# A minibinder on the edge of a 3-oxoacyl-[acyl-carrier-protein] reductase

The binder covered an exposed strand of its target and the largely hydrophobic helix surfaces on either side. That target was a 3-oxoacyl-[acyl-carrier-protein] reductase from Rotaria sordida, possibly just one domain of it. All structures and binding outcomes here were computed, and none was measured at the bench.

Target sequence: MSRNALVTGAARGIGRAIALHLARDGLNVAVNDIKRSSSGLNKVHQEIEKMGRKSVAITADVSVDKEVETMMQNAAKELGSLDVVVANAGIAQVKPIVDITTEDWDKIFAVNTRGVFL

Starting binder, 92 residues: DDDDDDRKIVIFVRRDEDDKDLVLADVFVPPDQEFEVDGFKTRPLDSESDDFKAYEISFRVDLDDEDALPLITSFIAEVARVALEANEEYYS

A model of the two together, with the target as the first chain:
Amino acid sequence: MSRNALVTGAARGIGRAIALHLARDGLNVAVNDIKRSSSGLNKVHQEIEKMGRKSVAITADVSVDKEVETMMQNAAKELGSLDVVVANAGIAQVKPIVDITTEDWDKIFAVNTRGVFL
Amino acid sequence: DDDDDDRKIVIFVRRDEDDKDLVLADVFVPPDQEFEVDGFKTRPLDSESDDFKAYEISFRVDLDDEDALPLITSFIAEVARVALEANEEYYS
Repeated sequence: MSRNALVTGAARGIGRAIALHLARDGLNVAVNDIKRSSSGLNKVHQEIEKMGRKSVAITADVSVDKEVETMMQNAAKELGSLDVVVANAGIAQVKPIVDITTEDWDKIFAVNTRGVFL
Repeated sequence: DDDDDDRKIVIFVRRDEDDKDLVLADVFVPPDQEFEVDGFKTRPLDSESDDFKAYEISFRVDLDDEDALPLITSFIAEVARVALEANEEYYS
């Protein structure tokens, strides 16, 4: 059974390496980064498909709730579901986990995990 | 709808503020189960939520080592694998 992942900040660095590693492990991988990084993001997308896995490249600013909502919907639609999200250098890097409030949590997961949180 | 909606695992990857060679994975998994990743130090995090339990998984690596990136990548992939297995067992 194929499992599906989304990796944010995936155009370069550790996010790119994680996305490619998960694809080698047999996951389908949606990759996200900001629009400025779209060229690098598209290369990662192509590398994953060359391995024989499904992928989609999604530009989105993860600090903007509506863009996160759209990103999560598109990734789940293209891959069929999402099983794991790797939030690399995203919003959570600004606060330790113990300081994250319910409001901050909802902001990070507003589209896809609010039901789980409640 | 409520039971099947958002069963996804979330992992936040970060570096320790003070120790440059310490990579951290904050993992959010279903509650009421023991969670650990063999070979890595696991610390439960305080949470006021009944919907999940959070854990900090630690990996020490020399970031100036040319092998640091593949090692960190393998660490995160293993955390993801164990968390996905725990999620499947919780909901099965």

The binder's first strand ran along the target's edge, with Ile9, Ile11 and Val13 making backbone hydrogen bonds to target Asp83, Val85 and Ala87. On one side, the binder's second helix lay against target Ile14, Ala17, Ile18 and His21 and reached Arg3. On the other, binder Phe12, Phe28 and Phe52 met target Trp105. Each step changed the binder and was compared with the parent, the best design up to that point.

## The first strand and the second helix

Step 1 made Arg7Thr/Phe12Asn/Ile72Gly/Leu84Lys. Arg7 had no steady contact, while Phe12 touched target Ala87, Trp105 and Ile108, Ile72 touched Ile14, and Leu84 touched Arg3, Asp83 and Val84. The set was predicted to be highly detrimental to binding relative to the parent. No reliable pose emerged. Stripping hydrophobic side chains from both sides of the interface was a plausible cause, though no single change could be blamed.

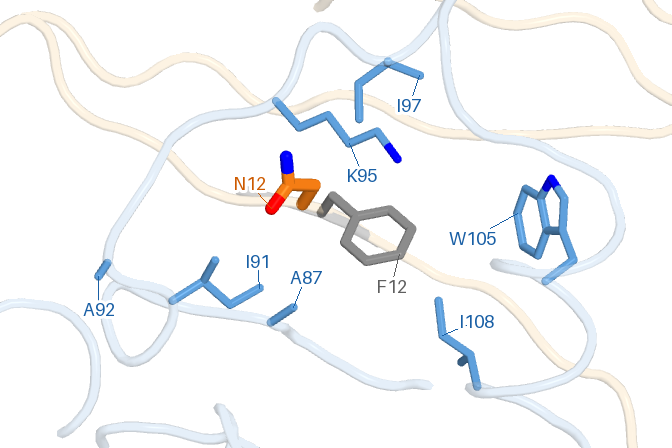
Phe12Asn near target Ala87, Trp105 and Ile108, with the old side chain gray, the new one orange and target residues blue. Here and below, any dashes link polar atoms that lie close in one sampled model; the text goes by what most predictions agree on, which may be fewer bonds.

Step 2 tried Phe12Leu alone, replacing the ring that rested on target Ala87, Trp105 and Ile108. Predicted binding deteriorated, and the complex could not be modelled with confidence. Leucine is also hydrophobic, so this parent probably relied on the ring's size or flat shape.

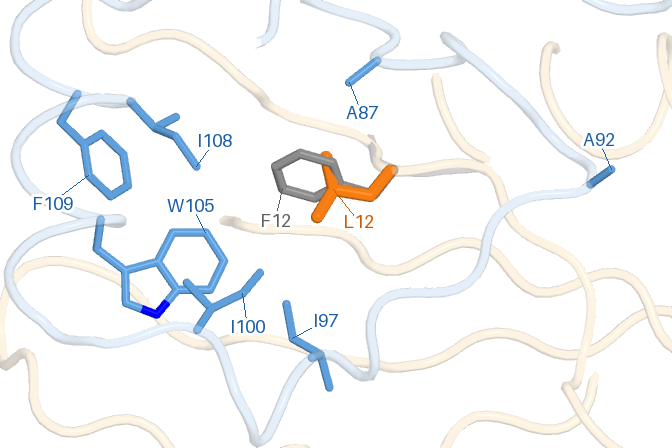
Phe12Leu among target Ala87, Trp105, Ile108 and Phe109.

Step 3 introduced Ile11Trp in the middle of the first strand, where the backbone bonded to target Val85 and Ala87. In this binder, the change sharply reduced predicted binding and left the pose uncertain. A bulky indole may have kept the two strands from pairing closely.

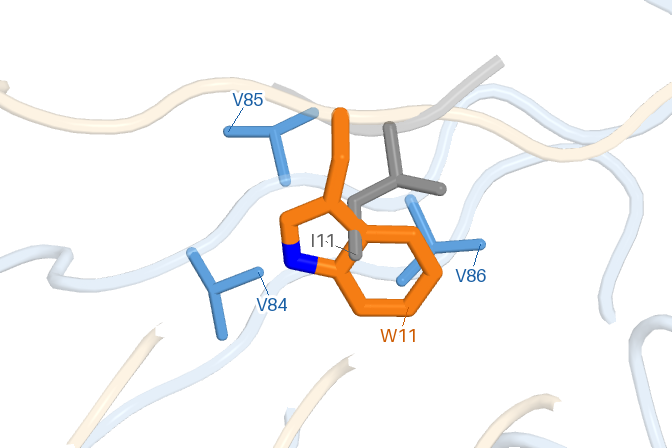
Ile11Trp laid onto the parent's pose, beside target Val84, Val85 and Val86.

Step 4 combined Asp6Ile/Leu84Gln. Asp6, in the first helix, grazed target Thr113, and Leu84 lay on target Arg3, Asp83 and Val84. On this prediction, the pair would make binding much weaker. No dependable pose was found. Leu84 had more packing to lose, making it the likelier cause, but it was never changed alone.

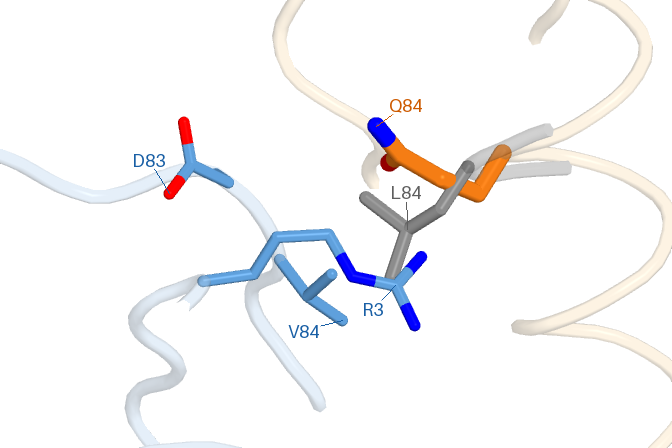
Leu84Gln next to target Arg3, Asp83 and Val84.

Step 5 made Leu69Tyr/Glu85Leu in the second helix. Leu69 sat on target Ile14 and Ala17, and Glu85 only brushed Arg3. The variant's predicted binding was essentially unchanged, and the parent was kept. Tyr69 lay on target Gly13 and Ile14, while Leu85 had no steady partner. Binder Val10, Phe12 and Val13 gained contacts with target Trp105, Ile100 and Ala89 respectively, but Leu84 left Arg3. Gains and losses seemed to cancel.

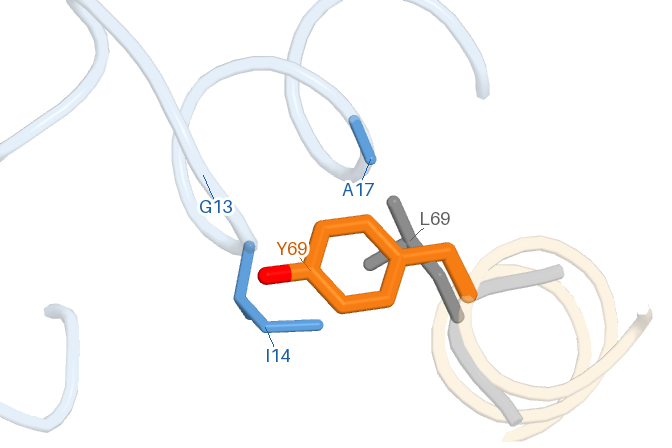
Leu69Tyr beside target Gly13, Ile14 and Ala17.

Step 6 tried Ile11Val/Phe12Val, at the residue bonded to target Val85 and Ala87 and its neighbor facing Trp105. The pair was computed to be unfavorable for binding and gave no trustworthy pose. Valine suits strands well, so lost packing was a likelier reason than a poor backbone fit.

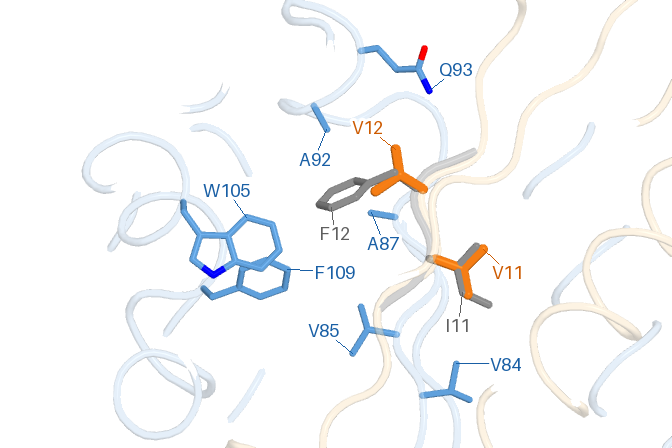
Ile11Val/Phe12Val laid onto the parent's pose, near target Val84, Val85, Ala87 and Trp105.

Step 7 made Arg7Ile/Phe12Ile/Leu69Phe/Leu84Glu. Arg7 had no regular partner; Phe12 faced target Trp105, Leu69 faced Ile14 and Ala17, and Leu84 faced Asp83 and Val84. Relative to the parent, the set was predicted to be very damaging, and the binder could not be placed reliably. Losing the Phe12 ring and putting an acid beside target Asp83 could both have contributed.

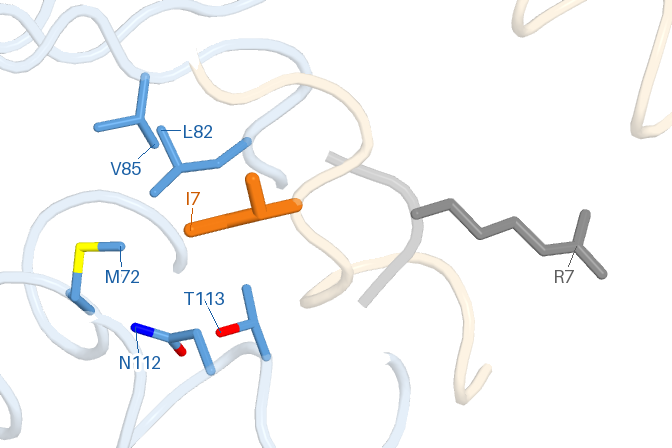
Arg7Ile laid onto the parent's pose, near target Met72, Leu82, Asn112 and Thr113.

## The rim around target Asp83 and Arg3

Step 8 introduced Ser49Asp/Asn87Arg, in a loop and late in the second helix. Neither old residue had a steady target contact. Predicted binding improved, and this design became the parent. Asp49 stayed out of contact, but Arg87 packed on target Asp83, formed a salt bridge with it and hydrogen-bonded to its backbone. These interactions probably outweighed the nearby like charge of target Arg3, although Asn87Arg was not tested alone. The pose also shifted: binder Lys8 and Val10 reached target Val116, Val10 left Phe109, and binder Phe28 moved from Ile97 and Trp105 to Phe117.

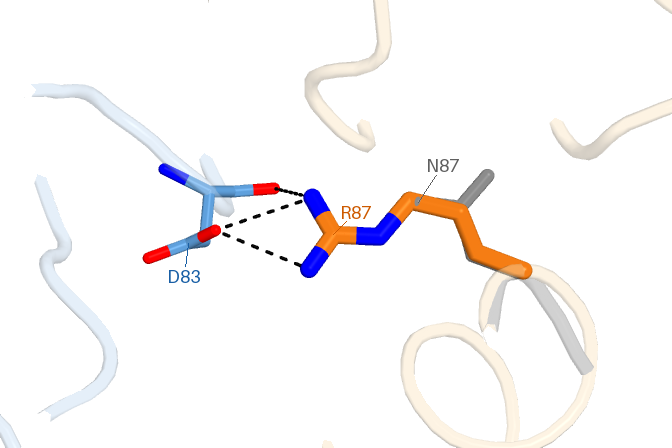
Asn87Arg beside target Asp83, with the old binder laid onto the new pose.

Step 9 made Asp5Gln/Glu88Asn. Asp5 grazed target Leu82, and Glu88 formed a salt bridge with target Arg3. Together the changes reduced modelled binding. Gln5 reached target Phe117, but Asn88 only skimmed Arg3. The binder shifted, giving up its Val116 contacts and returning Phe28 to Trp105. Loss of the salt bridge was a reasonable explanation.

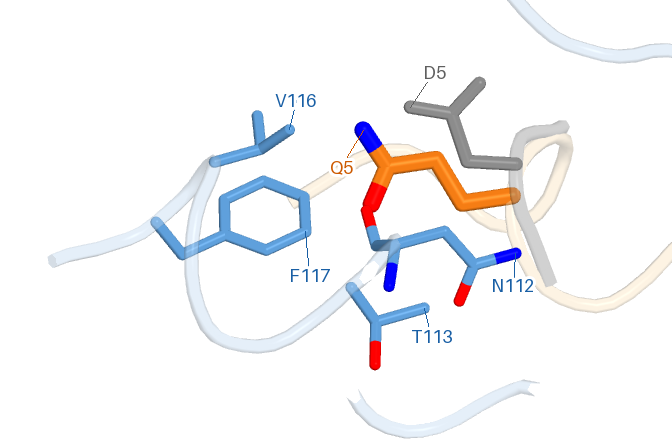
Asp5Gln near target Val116 and Phe117, with the old binder laid onto the new pose.

Step 10 combined Asp5Met/Asp49Tyr/Thr73Leu/Glu88Trp. Asp5 brushed target Leu82, Asp49 had no partner, Thr73 nestled against Ala17, Ile18 and His21, and Glu88 paired with Arg3. By this prediction, binding would be far weaker, and no credible pose remained. Leucine may have crowded the helix contact, and tryptophan could not supply the charge for Arg3.

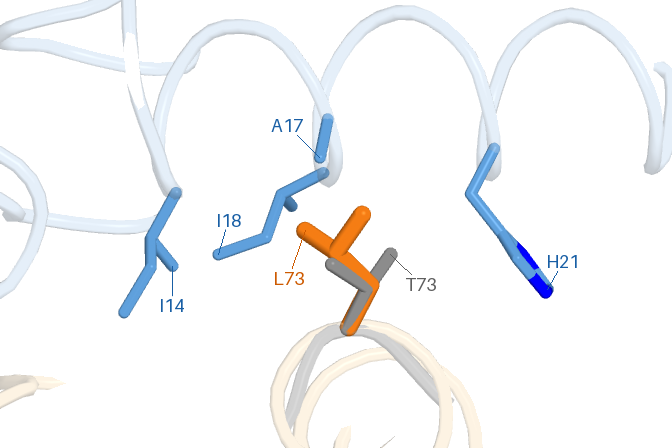
Thr73Leu laid onto the parent's pose, against target Ile14, Ala17, Ile18 and His21.

## The strand pairing and its flanks

Step 11 made Ile11Val/Arg14Leu/Leu69Asn/Arg87Leu. Ile11 touched target Val84 as well as pairing with the strand, Arg14 grazed Trp105, Leu69 covered Ile14 and Ala17, and Arg87 held Asp83. The variant's predicted binding was severely impaired. Val11 kept the backbone bonds but lost Val84, Asn69 hardly reached Ile14, and Leu87 let go of Asp83. New packing of Leu14 on target Trp105 and Phe12 on Ile108 apparently could not compensate.

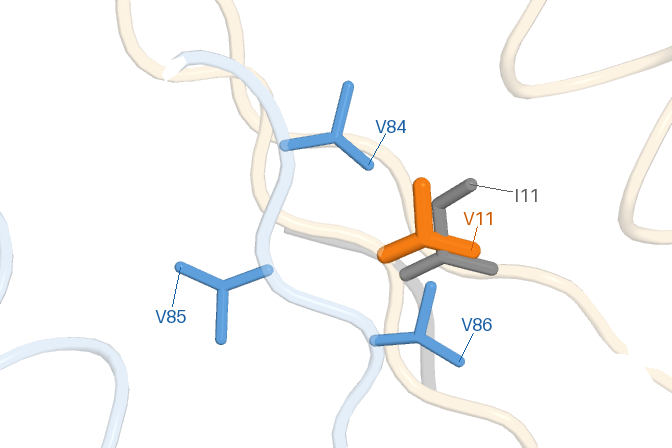
Ile11Val beside target Val84, Val85 and Val86.

Step 12 isolated Ile11Val, shortening the side chain that lay on target Val84. The change was predicted to be unfavorable for binding. The backbone bonds to target Val85 and Ala87 survived, but the Val84 contact disappeared and the pose shifted. With tryptophan also disfavored, this site seemed to need a side chain close to isoleucine in size.

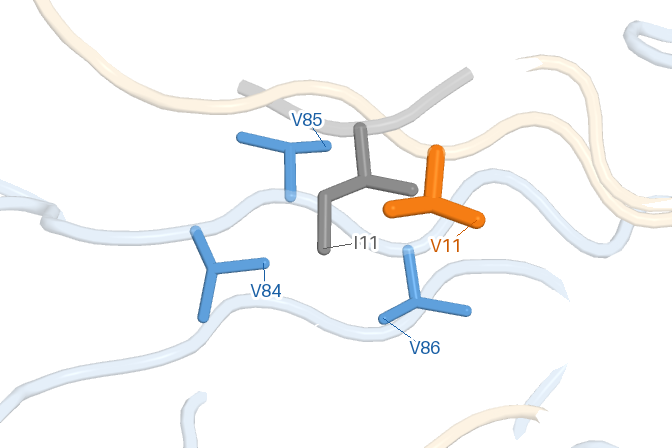
Ile11Val on its own, facing target Val84, Val85 and Val86.

Step 13 tried Phe52Arg in a binder loop, where the ring now rested on target Phe117. The change was predicted to be highly beneficial relative to the parent, and it was carried forward. Arg52 still packed on Phe117. The pose shifted, bringing binder Ile11 onto target Val86 and taking Lys8 off Val116. Arginine can form a cation–π interaction with an aromatic ring, which may have helped, as may the closer strand packing.

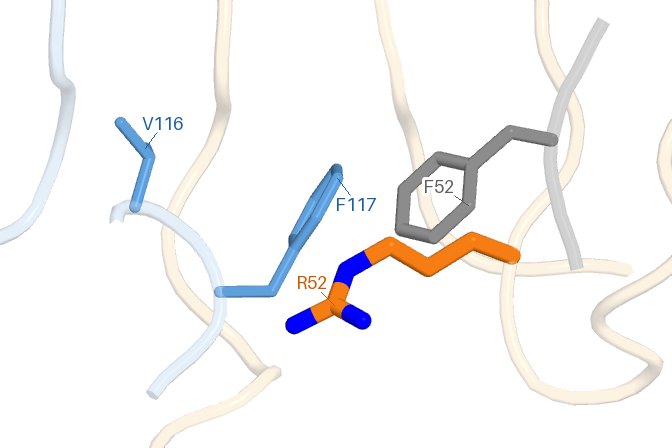
Phe52Arg beside target Val116 and Phe117.

Step 14 made Ile9Leu/Val13Trp/Glu17His/Arg87Glu. Ile9 paired with target Asp83 and Val85 and touched Val84, Val13 bonded to Ala87, Glu17 grazed Thr102, and Arg87 held Asp83. Computed binding deteriorated greatly. Leu9 kept its contacts, while His17 and Glu87 had none that lasted. Trp13 packed on target Ile14, Ile18 and Asn88 and hydrogen-bonded to Asn88, but lost the backbone bond to Ala87. In the shifted pose, binder Ile11, Phe12 and Leu84 left target Val86, Phe109 and Asp83 respectively. Frayed strand pairing and the charge reversal were both plausible causes.

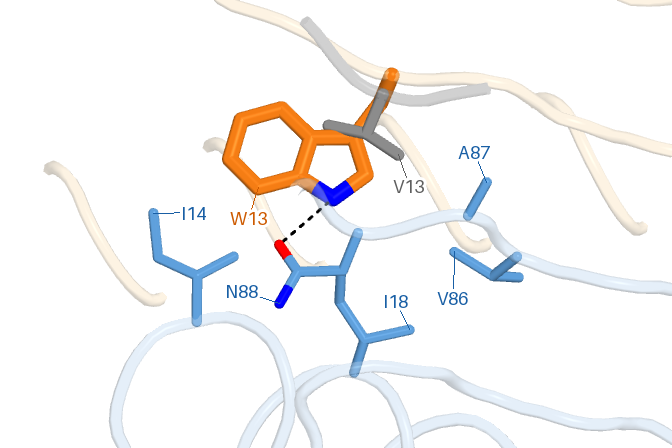
Val13Trp near target Ile14, Ile18, Ala87 and Asn88, with the old binder laid onto the new pose.

Step 15 introduced Ile9Val/Glu48Asp. Ile9 paired with the target strand and touched Val84, while Glu48 sat in a loop without a partner. The pair did not appreciably alter predicted binding, so the parent stayed. Val9 preserved isoleucine's contacts and Asp48 made none, which fitted the result, although Arg87 lost its hydrogen bond to the target Asp83 backbone.

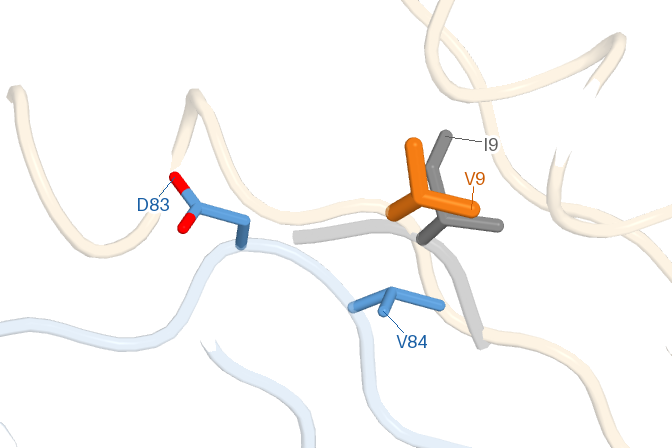
Ile9Val next to target Asp83 and Val84.

## The aromatic patches and the strand beside them

Step 16 tried Arg52Tyr at the loop position resting on target Phe117. On this prediction, the change would make binding weaker. Tyr52 still packed on Phe117, and binder Asp26 gained a contact with target Phe109, so the contacts did not explain the decline. Since arginine outperformed both aromatic residues, its charge or flexibility probably mattered.

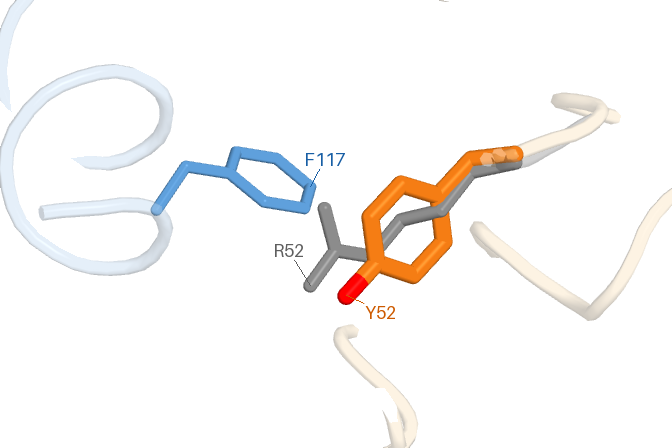
Arg52Tyr against target Phe117.

Step 17 tested Ile9Val alone, where isoleucine touched target Val84 and bonded to Asp83 and Val85. The variant's modelled binding was about the same, and it was not adopted. Val9 kept those contacts. With a shift in pose, binder Phe12 gained target Ile108 and Phe28 gained Phe109, while Arg87 again lost its hydrogen bond to the Asp83 backbone. Unlike position 11, position 9 evidently still reached Val84 with one methylene fewer.

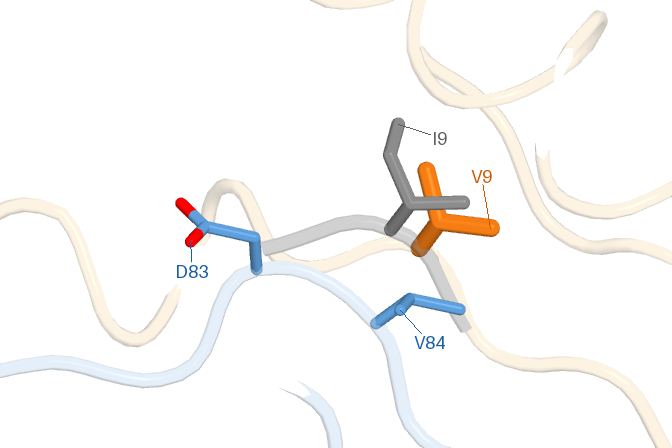
Ile9Val on its own, beside target Asp83 and Val84.

Step 18 combined Asp5Ala/Phe12Ala/Phe28Trp/Glu88Asp. Asp5 had no steady contact, Phe12 now lay on target Ala87, Phe109 and Thr113, Phe28 touched Phe117, and Glu88 paired with Arg3. The set was predicted to be favorable for binding and was kept. The pose shifted, with Ala5 on target Phe117, both Ala12 and Trp28 on Trp105, and Asp88 maintaining the salt bridge; Ile11 left Val86. Earlier replacements of Phe12 had fared poorly, so the larger Trp28 may have compensated here, but none of these changes was tested separately.

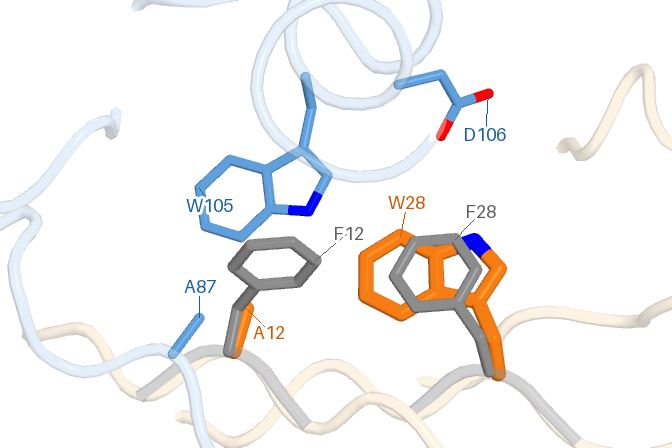
Phe12Ala/Phe28Trp near target Ala87, Trp105 and Asp106, with the old binder laid onto the new pose.

## The complete interface

The design from step 18 was the best overall, with a confidently modelled interface and far better predicted binding than the start. It carried Asp5Ala/Phe12Ala/Phe28Trp/Ser49Asp/Phe52Arg/Asn87Arg/Glu88Asp.

Final binder: DDDDADRKIVIAVRRDEDDKDLVLADVWVPPDQEFEVDGFKTRPLDSEDDDRKAYEISFRVDLDDEDALPLITSFIAEVARVALEARDEYYS

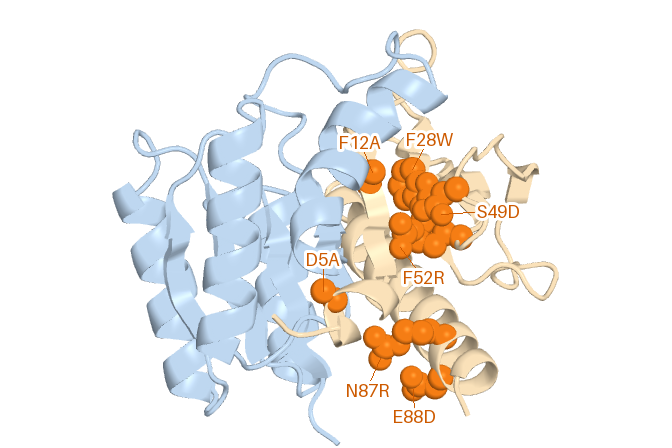
The final complex, with the target pale blue, the binder pale orange and side chains that differ from the start as orange spheres.

The predictions favored a binder strand paired with target Asp83, Val85 and Ala87 through positions 9, 11 and 13. Position 9 accepted isoleucine or valine, position 11 did best with isoleucine, and valine at 13 preserved the pairing. Along the second helix, Leu69, Ile72, Thr73, Ile76 and Ala77 covered the target's Ile14 to His21 surface, with tyrosine apparently tolerated at 69.

At the rim, the favored designs had leucine at 84 against target Val84, arginine at 87 for Asp83 and an acid at 88 for Arg3. Target Trp105 appeared to want an aromatic partner, first Phe12 and finally Trp28 beside a small Ala12. Arginine was preferred at 52, although it was no longer among the final contacts, where binder Ala5 and Asp6 covered target Phe117.

The predictions argued against tryptophan or valine at 11 and against shrinking Phe12 with nothing to compensate. Less certainly, since these changes came only in combinations, they disfavored tryptophan at 13, polar residues at 84 and the loss of either salt bridge.